Student: The target is a cyclic nucleotide-binding domain-containing protein from Betaproteobacteria, possibly just one domain of it: MSLVIDTLRTSTITEELSDAEVDILAGLFEVRDYKAGEAIVQPNGDHPDNLYILAHGDIEVRLQSGEGESTIHVLKPGDLAGMITFVGGAASQVSAALYAVGNTKVLSLERARFESLINSHPMIVYKVMRGVARNMHGIVRRVNVQSAELSNYIYRTHGRY

The starting design is a 63-residue minibinder: MSKEDKEVIKGLRETLKSLEDALDEVKEKNKKSPNKNYEIAIEEFEDLIKYFKKLLKKQEKKS

This is the structural model for those sequences.
Amino acid sequence: MSLVIDTLRTSTITEELSDAEVDILAGLFEVRDYKAGEAIVQPNGDHPDNLYILAHGDIEVRLQSGEGESTIHVLKPGDLAGMITFVGGAASQVSAALYAVGNTKVLSLERARFESLINSHPMIVYKVMRGVARNMHGIVRRVNVQSAELSNYIYRTHGRY
Amino acid sequence: MSKEDKEVIKGLRETLKSLEDALDEVKEKNKKSPNKNYEIAIEEFEDLIKYFKKLLKKQEKKS
Repeated sequence: MSLVIDTLRTSTITEELSDAEVDILAGLFEVRDYKAGEAIVQPNGDHPDNLYILAHGDIEVRLQSGEGESTIHVLKPGDLAGMITFVGGAASQVSAALYAVGNTKVLSLERARFESLINSHPMIVYKVMRGVARNMHGIVRRVNVQSAELSNYIYRTHGRY
Repeated sequence: MSKEDKEVIKGLRETLKSLEDALDEVKEKNKKSPNKNYEIAIEEFEDLIKYFKKLLKKQEKKS
């Protein structure tokens, strides 16, 4: 539990949550362990509707292309993956896979579990989703002329999951 | 409708408007300077807007 809480507090999705609200949200996450080279999200595989937060280790985001895979980004602890699929979005134009670099711990939240809070703790759901929306809005404004920063943000939130 | 329910609904409406404004901004940037990353961002905003509309609809029916 302390790993989950500590990791959540480093994430932007909890910026507006009280400590009590973070505790409630933390109870819905599972910790998954991966060995070096394991796929967290496989290329072109089934993608569960899960939100992932990197707790320990590094994750390579690899883009699939006609000629093979290339690493486009490396996620750091606290970074999110899977957000758009998590909200039920259509598959992105970009097919990305996630691989553990070393021994890696990932927090995993199923969409159904998150949505179970809609009736009991709708303020948590709203605050988390407002944090996501604000972050995307702010990124677009900051990178007005620098599409590379927007691409890095997109790939971090869109890893195929 | 409780005070919390009203606050959630108001917040969802404000957030939805902010997302719609951001979507329009990215669409304008893409029109002026077409870029695959802007196209991807447009899809992301559209999906997020759809999700927020779902949340708002559910909360309004609860009221």

How does it sit on the target?

Tutor: Every structure and binding outcome here is computed, and none is measured. The binder lays two helices against a mostly helical surface. On its first helix, E4, E7 and V8 meet target M123, while L12, L19 and V26 follow target Y126, A133 and V140. On its second, E44, F45, L48 and F52 cover a nonpolar stretch including target M129, A133, M136 and V140, and Y51 hydrogen-bonds to target E115. Each trial is compared with the parent, the best design so far.

Student: What's the binding outcome of E25L/F52Y?

Tutor: A predicted reduction. Binder E25 has no lasting target contact, whereas F52 rests against target M129 and A133. The variant cannot be placed reliably. A hydroxyl may suit that nonpolar patch poorly, though either substitution could be responsible.

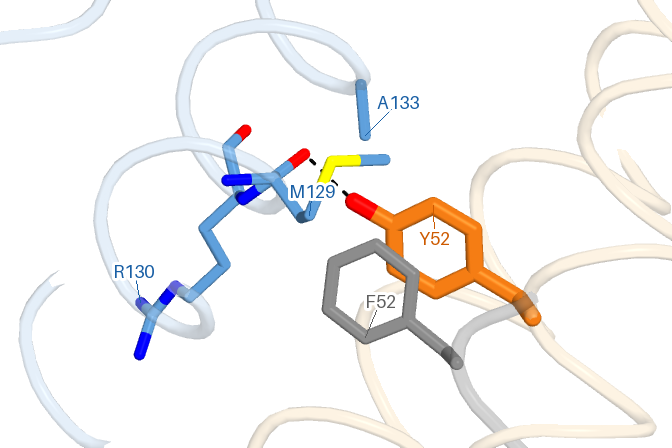
F52Y beside target M129, R130 and A133, with the old side chain gray, the new one orange and target residues blue. Throughout, dashed lines are the polar contacts of just the one model drawn; a bond that most other predictions lack is treated as absent in the text.

Student: What happens to binding with E44R/L48E?

Tutor: Predicted binding decreases. In the parent, E44 touches target I84 and M136, and L48 sits against target V132, A133 and M136. No dependable pose emerges for the variant. Burying a carboxylate in place of leucine is plausibly costly, and the charge reversal at 44 may contribute.

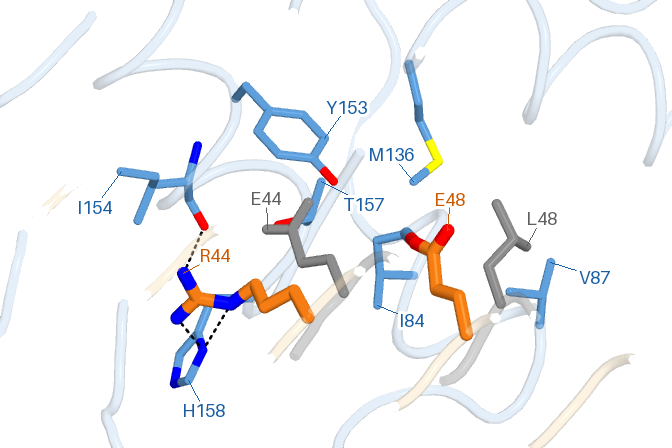
E44R/L48E near target I84, V87 and M136.

Student: Should N35S/E43D go into affinity maturation?

Tutor: Optional; predicted binding seems unaffected, so the parent stays. Binder N35, in the loop, grazes target S147, and E43 leans on target Q93. Neither shorter replacement keeps a steady contact, suggesting that these contacts contribute little.

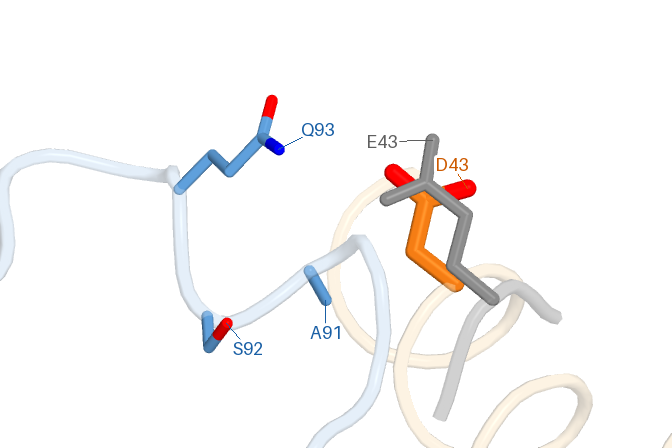
E43D near target A91, S92 and Q93.

Student: What is the expected effect of S18L/V26I?

Tutor: It is expected to diminish binding. On the binder's first helix, S18 brushes target H137 and V26 meets target V140. Both side chains grow, so crowding is possible, but the variant's placement is too uncertain to show it.

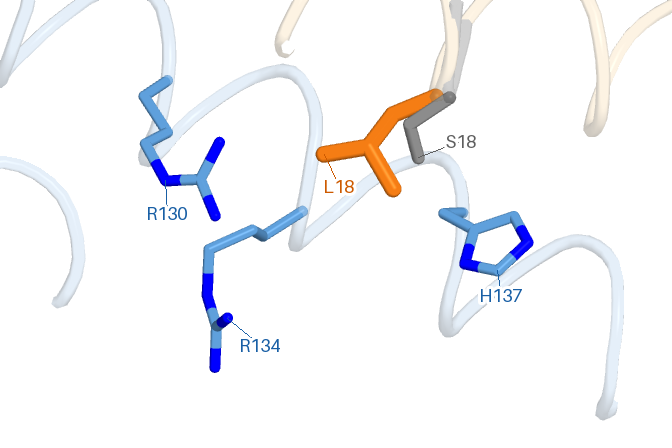
S18L near target R130, R134 and H137.

Student: Would S18T/Q59K bind more weakly than the parent, or more strongly?

Tutor: More weakly, the prediction suggests. Binder S18 only skims target H137, as Q59 does target I118 and P122, yet the variant has no reliable pose. Such light contacts don't explain the loss.

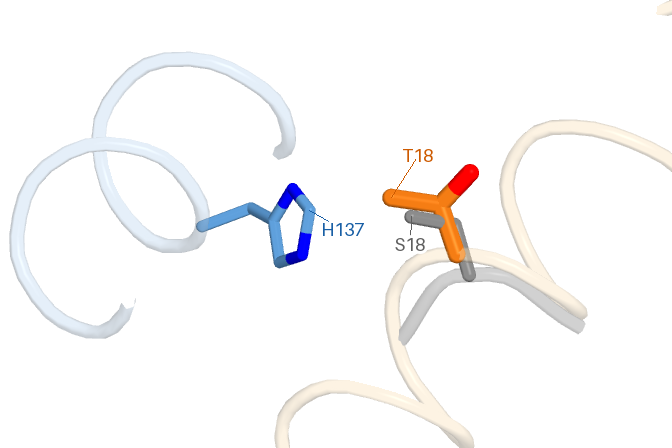
S18T beside target H137.

Student: What's the binding outcome of V8A/L12A?

Tutor: No meaningful predicted shift, so the starting design remains the parent. Binder V8 touches target P122 and M123, while A8 touches M123 and Y126. Binder L12 rests on target Y126, while A12 only grazes Y126 and R130. Binder Q59 also picks up target Y126, perhaps compensating for the smaller side chains.

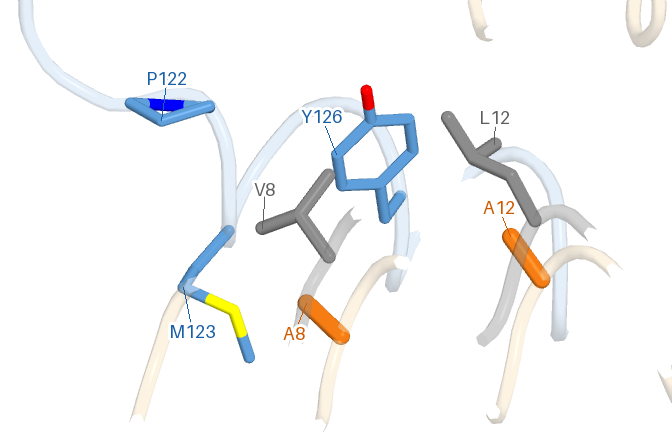
V8A/L12A near target P122, M123 and Y126.

Student: Suppose F45Y/E46Q goes in. What happens to binding?

Tutor: Predicted binding increases greatly, and this becomes the parent. On the binder's second helix, Y45 keeps phenylalanine's contacts with target M136 and V140 and adds a hydrogen bond to target H137. Position 46 has no stable contact before or after. Elsewhere, binder V26 leaves target V140, and binder K54 comes near the like-charged target R111. The likeliest benefit is a ring that covers nonpolar surface while its hydroxyl reaches histidine, although F45Y is never tested alone.

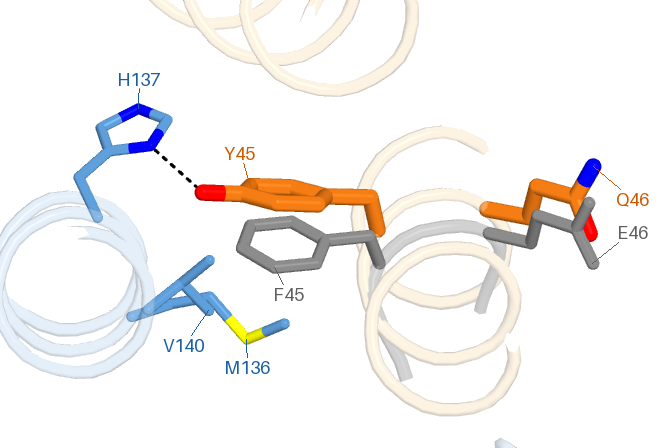
F45Y/E46Q with target M136, H137 and V140.

Student: Should N37D/E43P go into affinity maturation?

Tutor: No; it is predicted to undermine binding severely. In this parent, N37 contacts target L150 and E43 just reaches target A91. The variant has no trustworthy pose. Proline lacks a backbone amide hydrogen and may disrupt the second helix, while aspartate may be unwelcome near leucine.

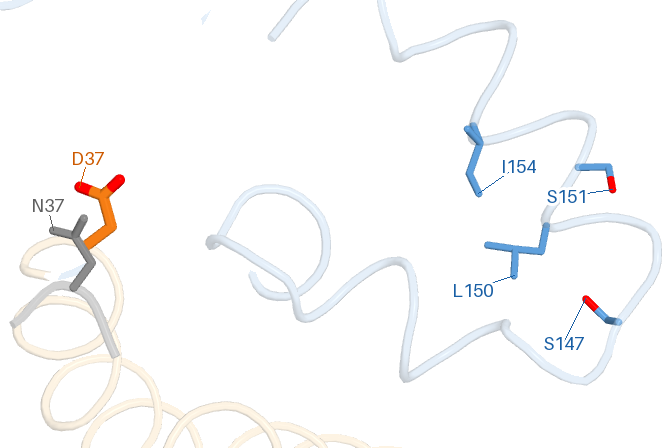
N37D near target S147, L150, S151 and I154.

Student: What effect is expected from K29R/E44M?

Tutor: It is expected to enhance binding, and both substitutions carry forward. Binder position 29 grazes target N144 either way. Binder E44 lies against target I84, M136 and H158, whereas M44 meets M136 and V140. Methionine plausibly suits this greasy surface better than a carboxylate, but other contacts move too. Binder G11 gains a backbone hydrogen bond to target Y126, and L48 gains target A133. Binder S18, L19 and Y45 lose target H137, A133 and M136, respectively.

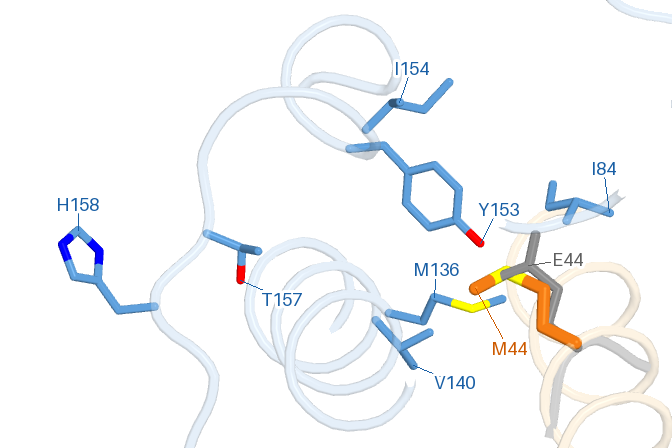
E44M near target I84, M136, V140 and H158.

Student: Would M44D/L48Y bind more weakly or more strongly than that parent?

Tutor: More weakly, most likely, going by the prediction. Binder D44 keeps target M136, trades V140 for I84 and forms a salt bridge with target R160. Where L48 touches target A133 and M136, Y48 reaches M83, I84, V87, V132 and M136 and hydrogen-bonds to H158. However, binder A41 loses target V140, F52 loses target A133, and the G11 hydrogen bond goes. The added charge and bulk may unsettle the nonpolar fit, so new contacts need not mean a better design.

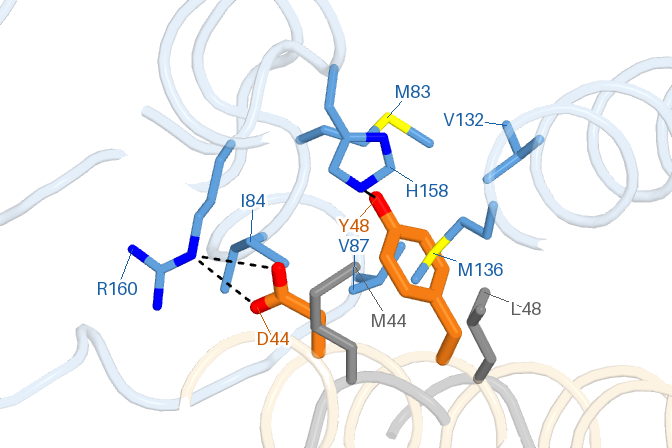
M44D/L48Y among target I84, V87, M136, H158 and R160.

Student: What's the binding outcome of D47N/Y51H?

Tutor: A large predicted reduction. Binder D47 touches target G89, while Y51 lies against target V87 and M129 and hydrogen-bonds to E115. The variant cannot be positioned with confidence. Histidine is shorter and more polar, so it may fail to supply both the packing and the bond, though D47N could also matter.

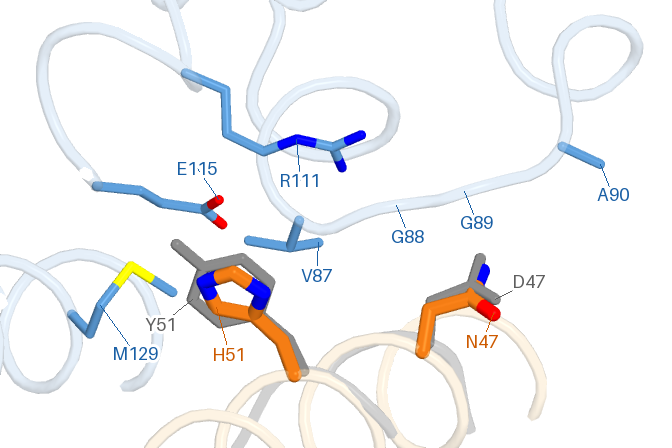
D47N/Y51H near target V87, G89, E115 and M129.

Student: If N37T/F52W is introduced, what happens to binding?

Tutor: Modelled binding decreases sharply. The parent's N37 now contacts target V143, and F52 covers target M129 and A133. The variant has no convincing pose. Tryptophan, like tyrosine earlier, may exceed a space suited to phenylalanine, but threonine could also disturb the start of the second helix.

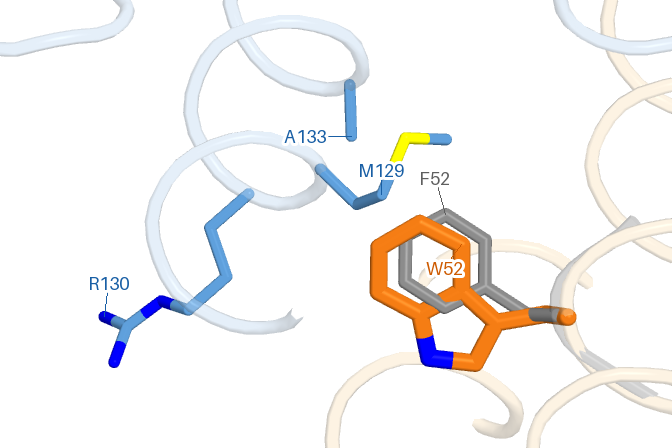
F52W beside target M129, R130 and A133.

Student: Should R29K/F52R go into affinity maturation?

Tutor: No; it seems to undermine predicted binding badly, leaving the pose uncertain. R29K restores the original lysine at a position that only brushes target N144. Suspicion therefore falls on F52R, which replaces the ring against target M129 and A133 with a long, charged chain.

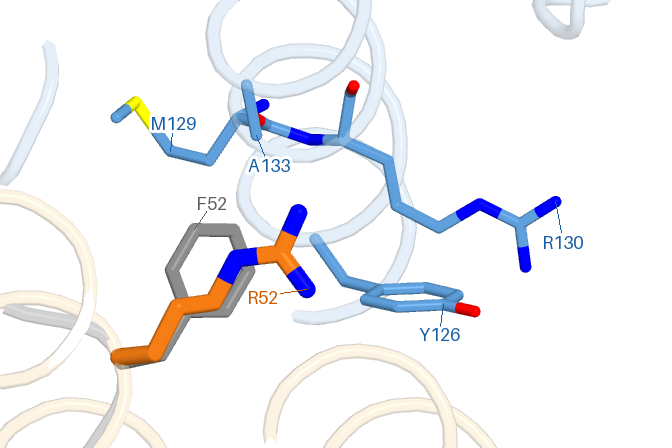
F52R laid onto the parent's pose, near target Y126, M129, R130 and A133.

Student: What is the expected effect of N37F/Q59R?

Tutor: It is expected to diminish binding greatly. Binder N37 meets target V143, while Q59 touches target P122 and hydrogen-bonds to the backbone of target I118. No reliable pose shows the new contacts. A bulky ring may not fit at 37, or arginine may not reproduce glutamine's bond geometry.

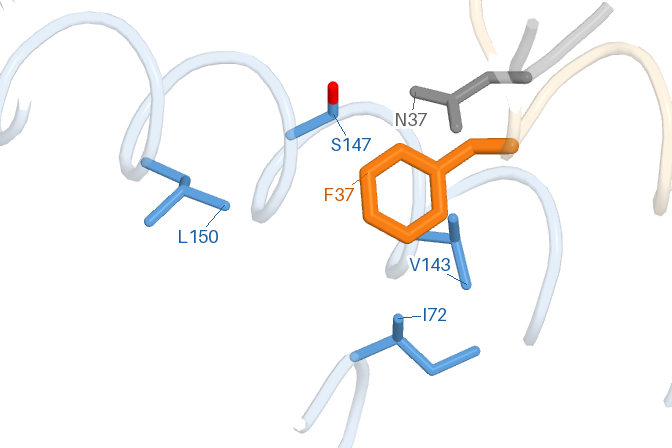
N37F near target I72, V143, S147 and L150.

Student: Would E4K/A41G bind more weakly than the parent, or more strongly?

Tutor: More weakly, by prediction. Binder E4 rests on target M123 and A41 on target V140, and both contacts fade to a light touch, although binder M44 gains target I139. Glycine removes a packing methyl group and tends to destabilize helices, which may explain the loss, but E4K cannot be excluded.

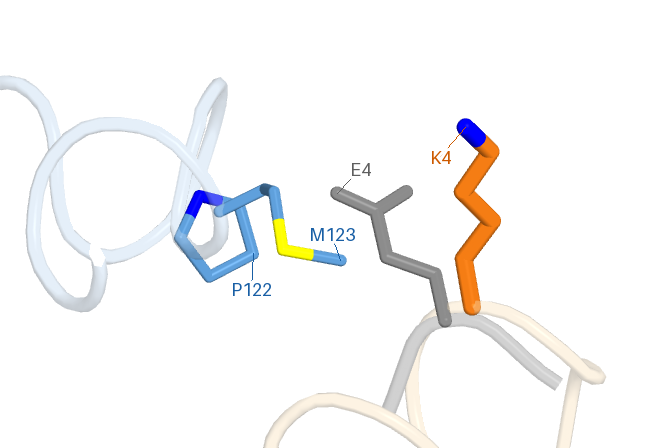
E4K beside target P122 and M123.

Student: What's the binding outcome of I40T/K54W?

Tutor: A predicted improvement, giving a new parent. Binder I40 has no persistent contact, whereas T40 meets target V94. Binder K54 sits near the positive target R111, whereas W54 lies against target E115 and I118. Relieving repulsion while adding a broad ring plausibly helps, though neither substitution is isolated. Binder M44 also gains target I139, D47 shifts from target G89 to G88, and G11 loses its bond to target Y126.

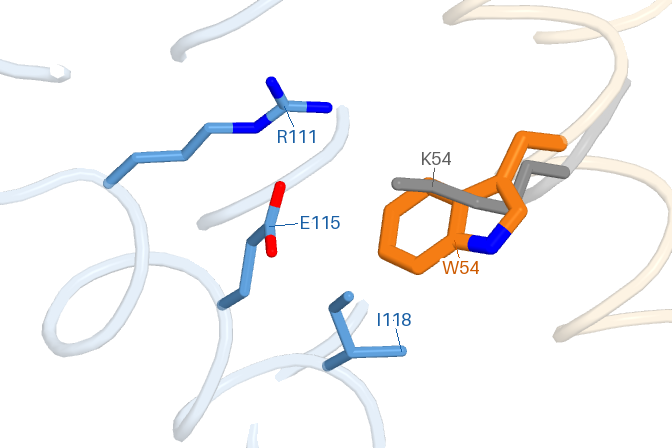
K54W near target R111, E115 and I118.

Student: What happens to binding with N35S/E43S?

Tutor: Predicted binding stays put, and so does the parent. Binder S35 gives up asparagine's faint contact with target S147. Binder E43 lies against target Q93 and V94, while S43 only skims Q93. Again, these contacts appear dispensable.

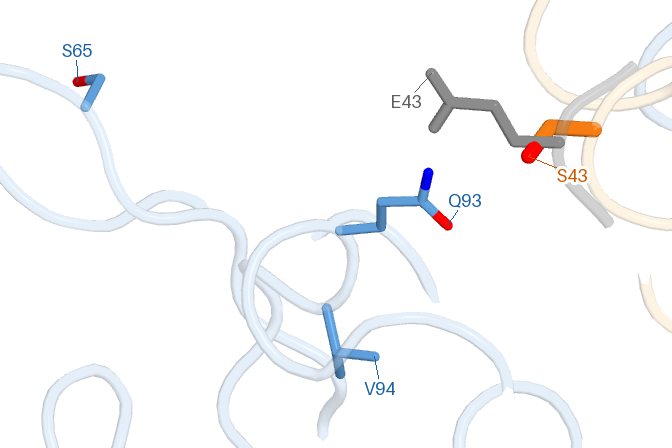
E43S near target S65, Q93 and V94.

Student: Which design is best overall?

Tutor: The one carrying K29R/I40T/E44M/F45Y/E46Q/K54W: MSKEDKEVIKGLRETLKSLEDALDEVKERNKKSPNKNYETAIEMYQDLIKYFKWLLKKQEKKS

It is predicted to bind far better than the start, with a confidently modelled interface.

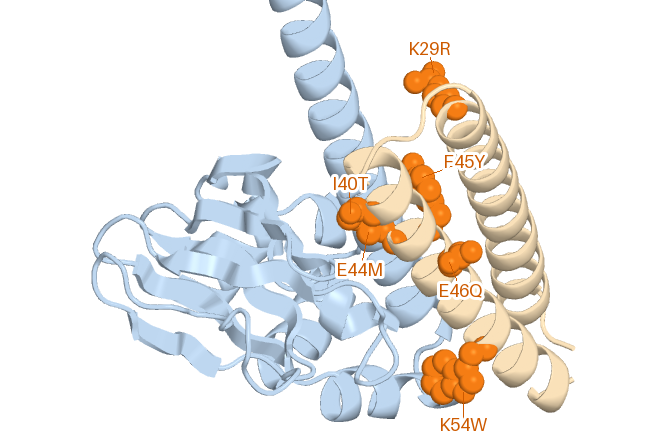
The final complex, with the target pale blue, the binder pale orange and side chains that differ from the start as orange spheres.

Student: What does this target want from a binder?

Tutor: The predictions favor an interface carried mainly by the binder's second helix. Its nonpolar center uses a small A41, a flexible M44, an aliphatic L48 and an aromatic F52 against target M129, A133, M136 and V140. Around that center, they favor tyrosines that both pack and hydrogen-bond, Y45 to target H137 and Y51 to target E115. Binder W54 adds a broad ring at target I118, Q59 offers an amide to that residue's backbone, and T40 meets target V94. Binder positions 8, 12, 35 and 43 tolerate smaller side chains.

The predictions disfavor variants with charge at binder positions 44, 48 or 52, larger side chains at 18, 48 or 52, replacements for N37, positive residues at 59, or proline or glycine within the second helix. Because the substitutions come in pairs, each single-position preference remains an inference.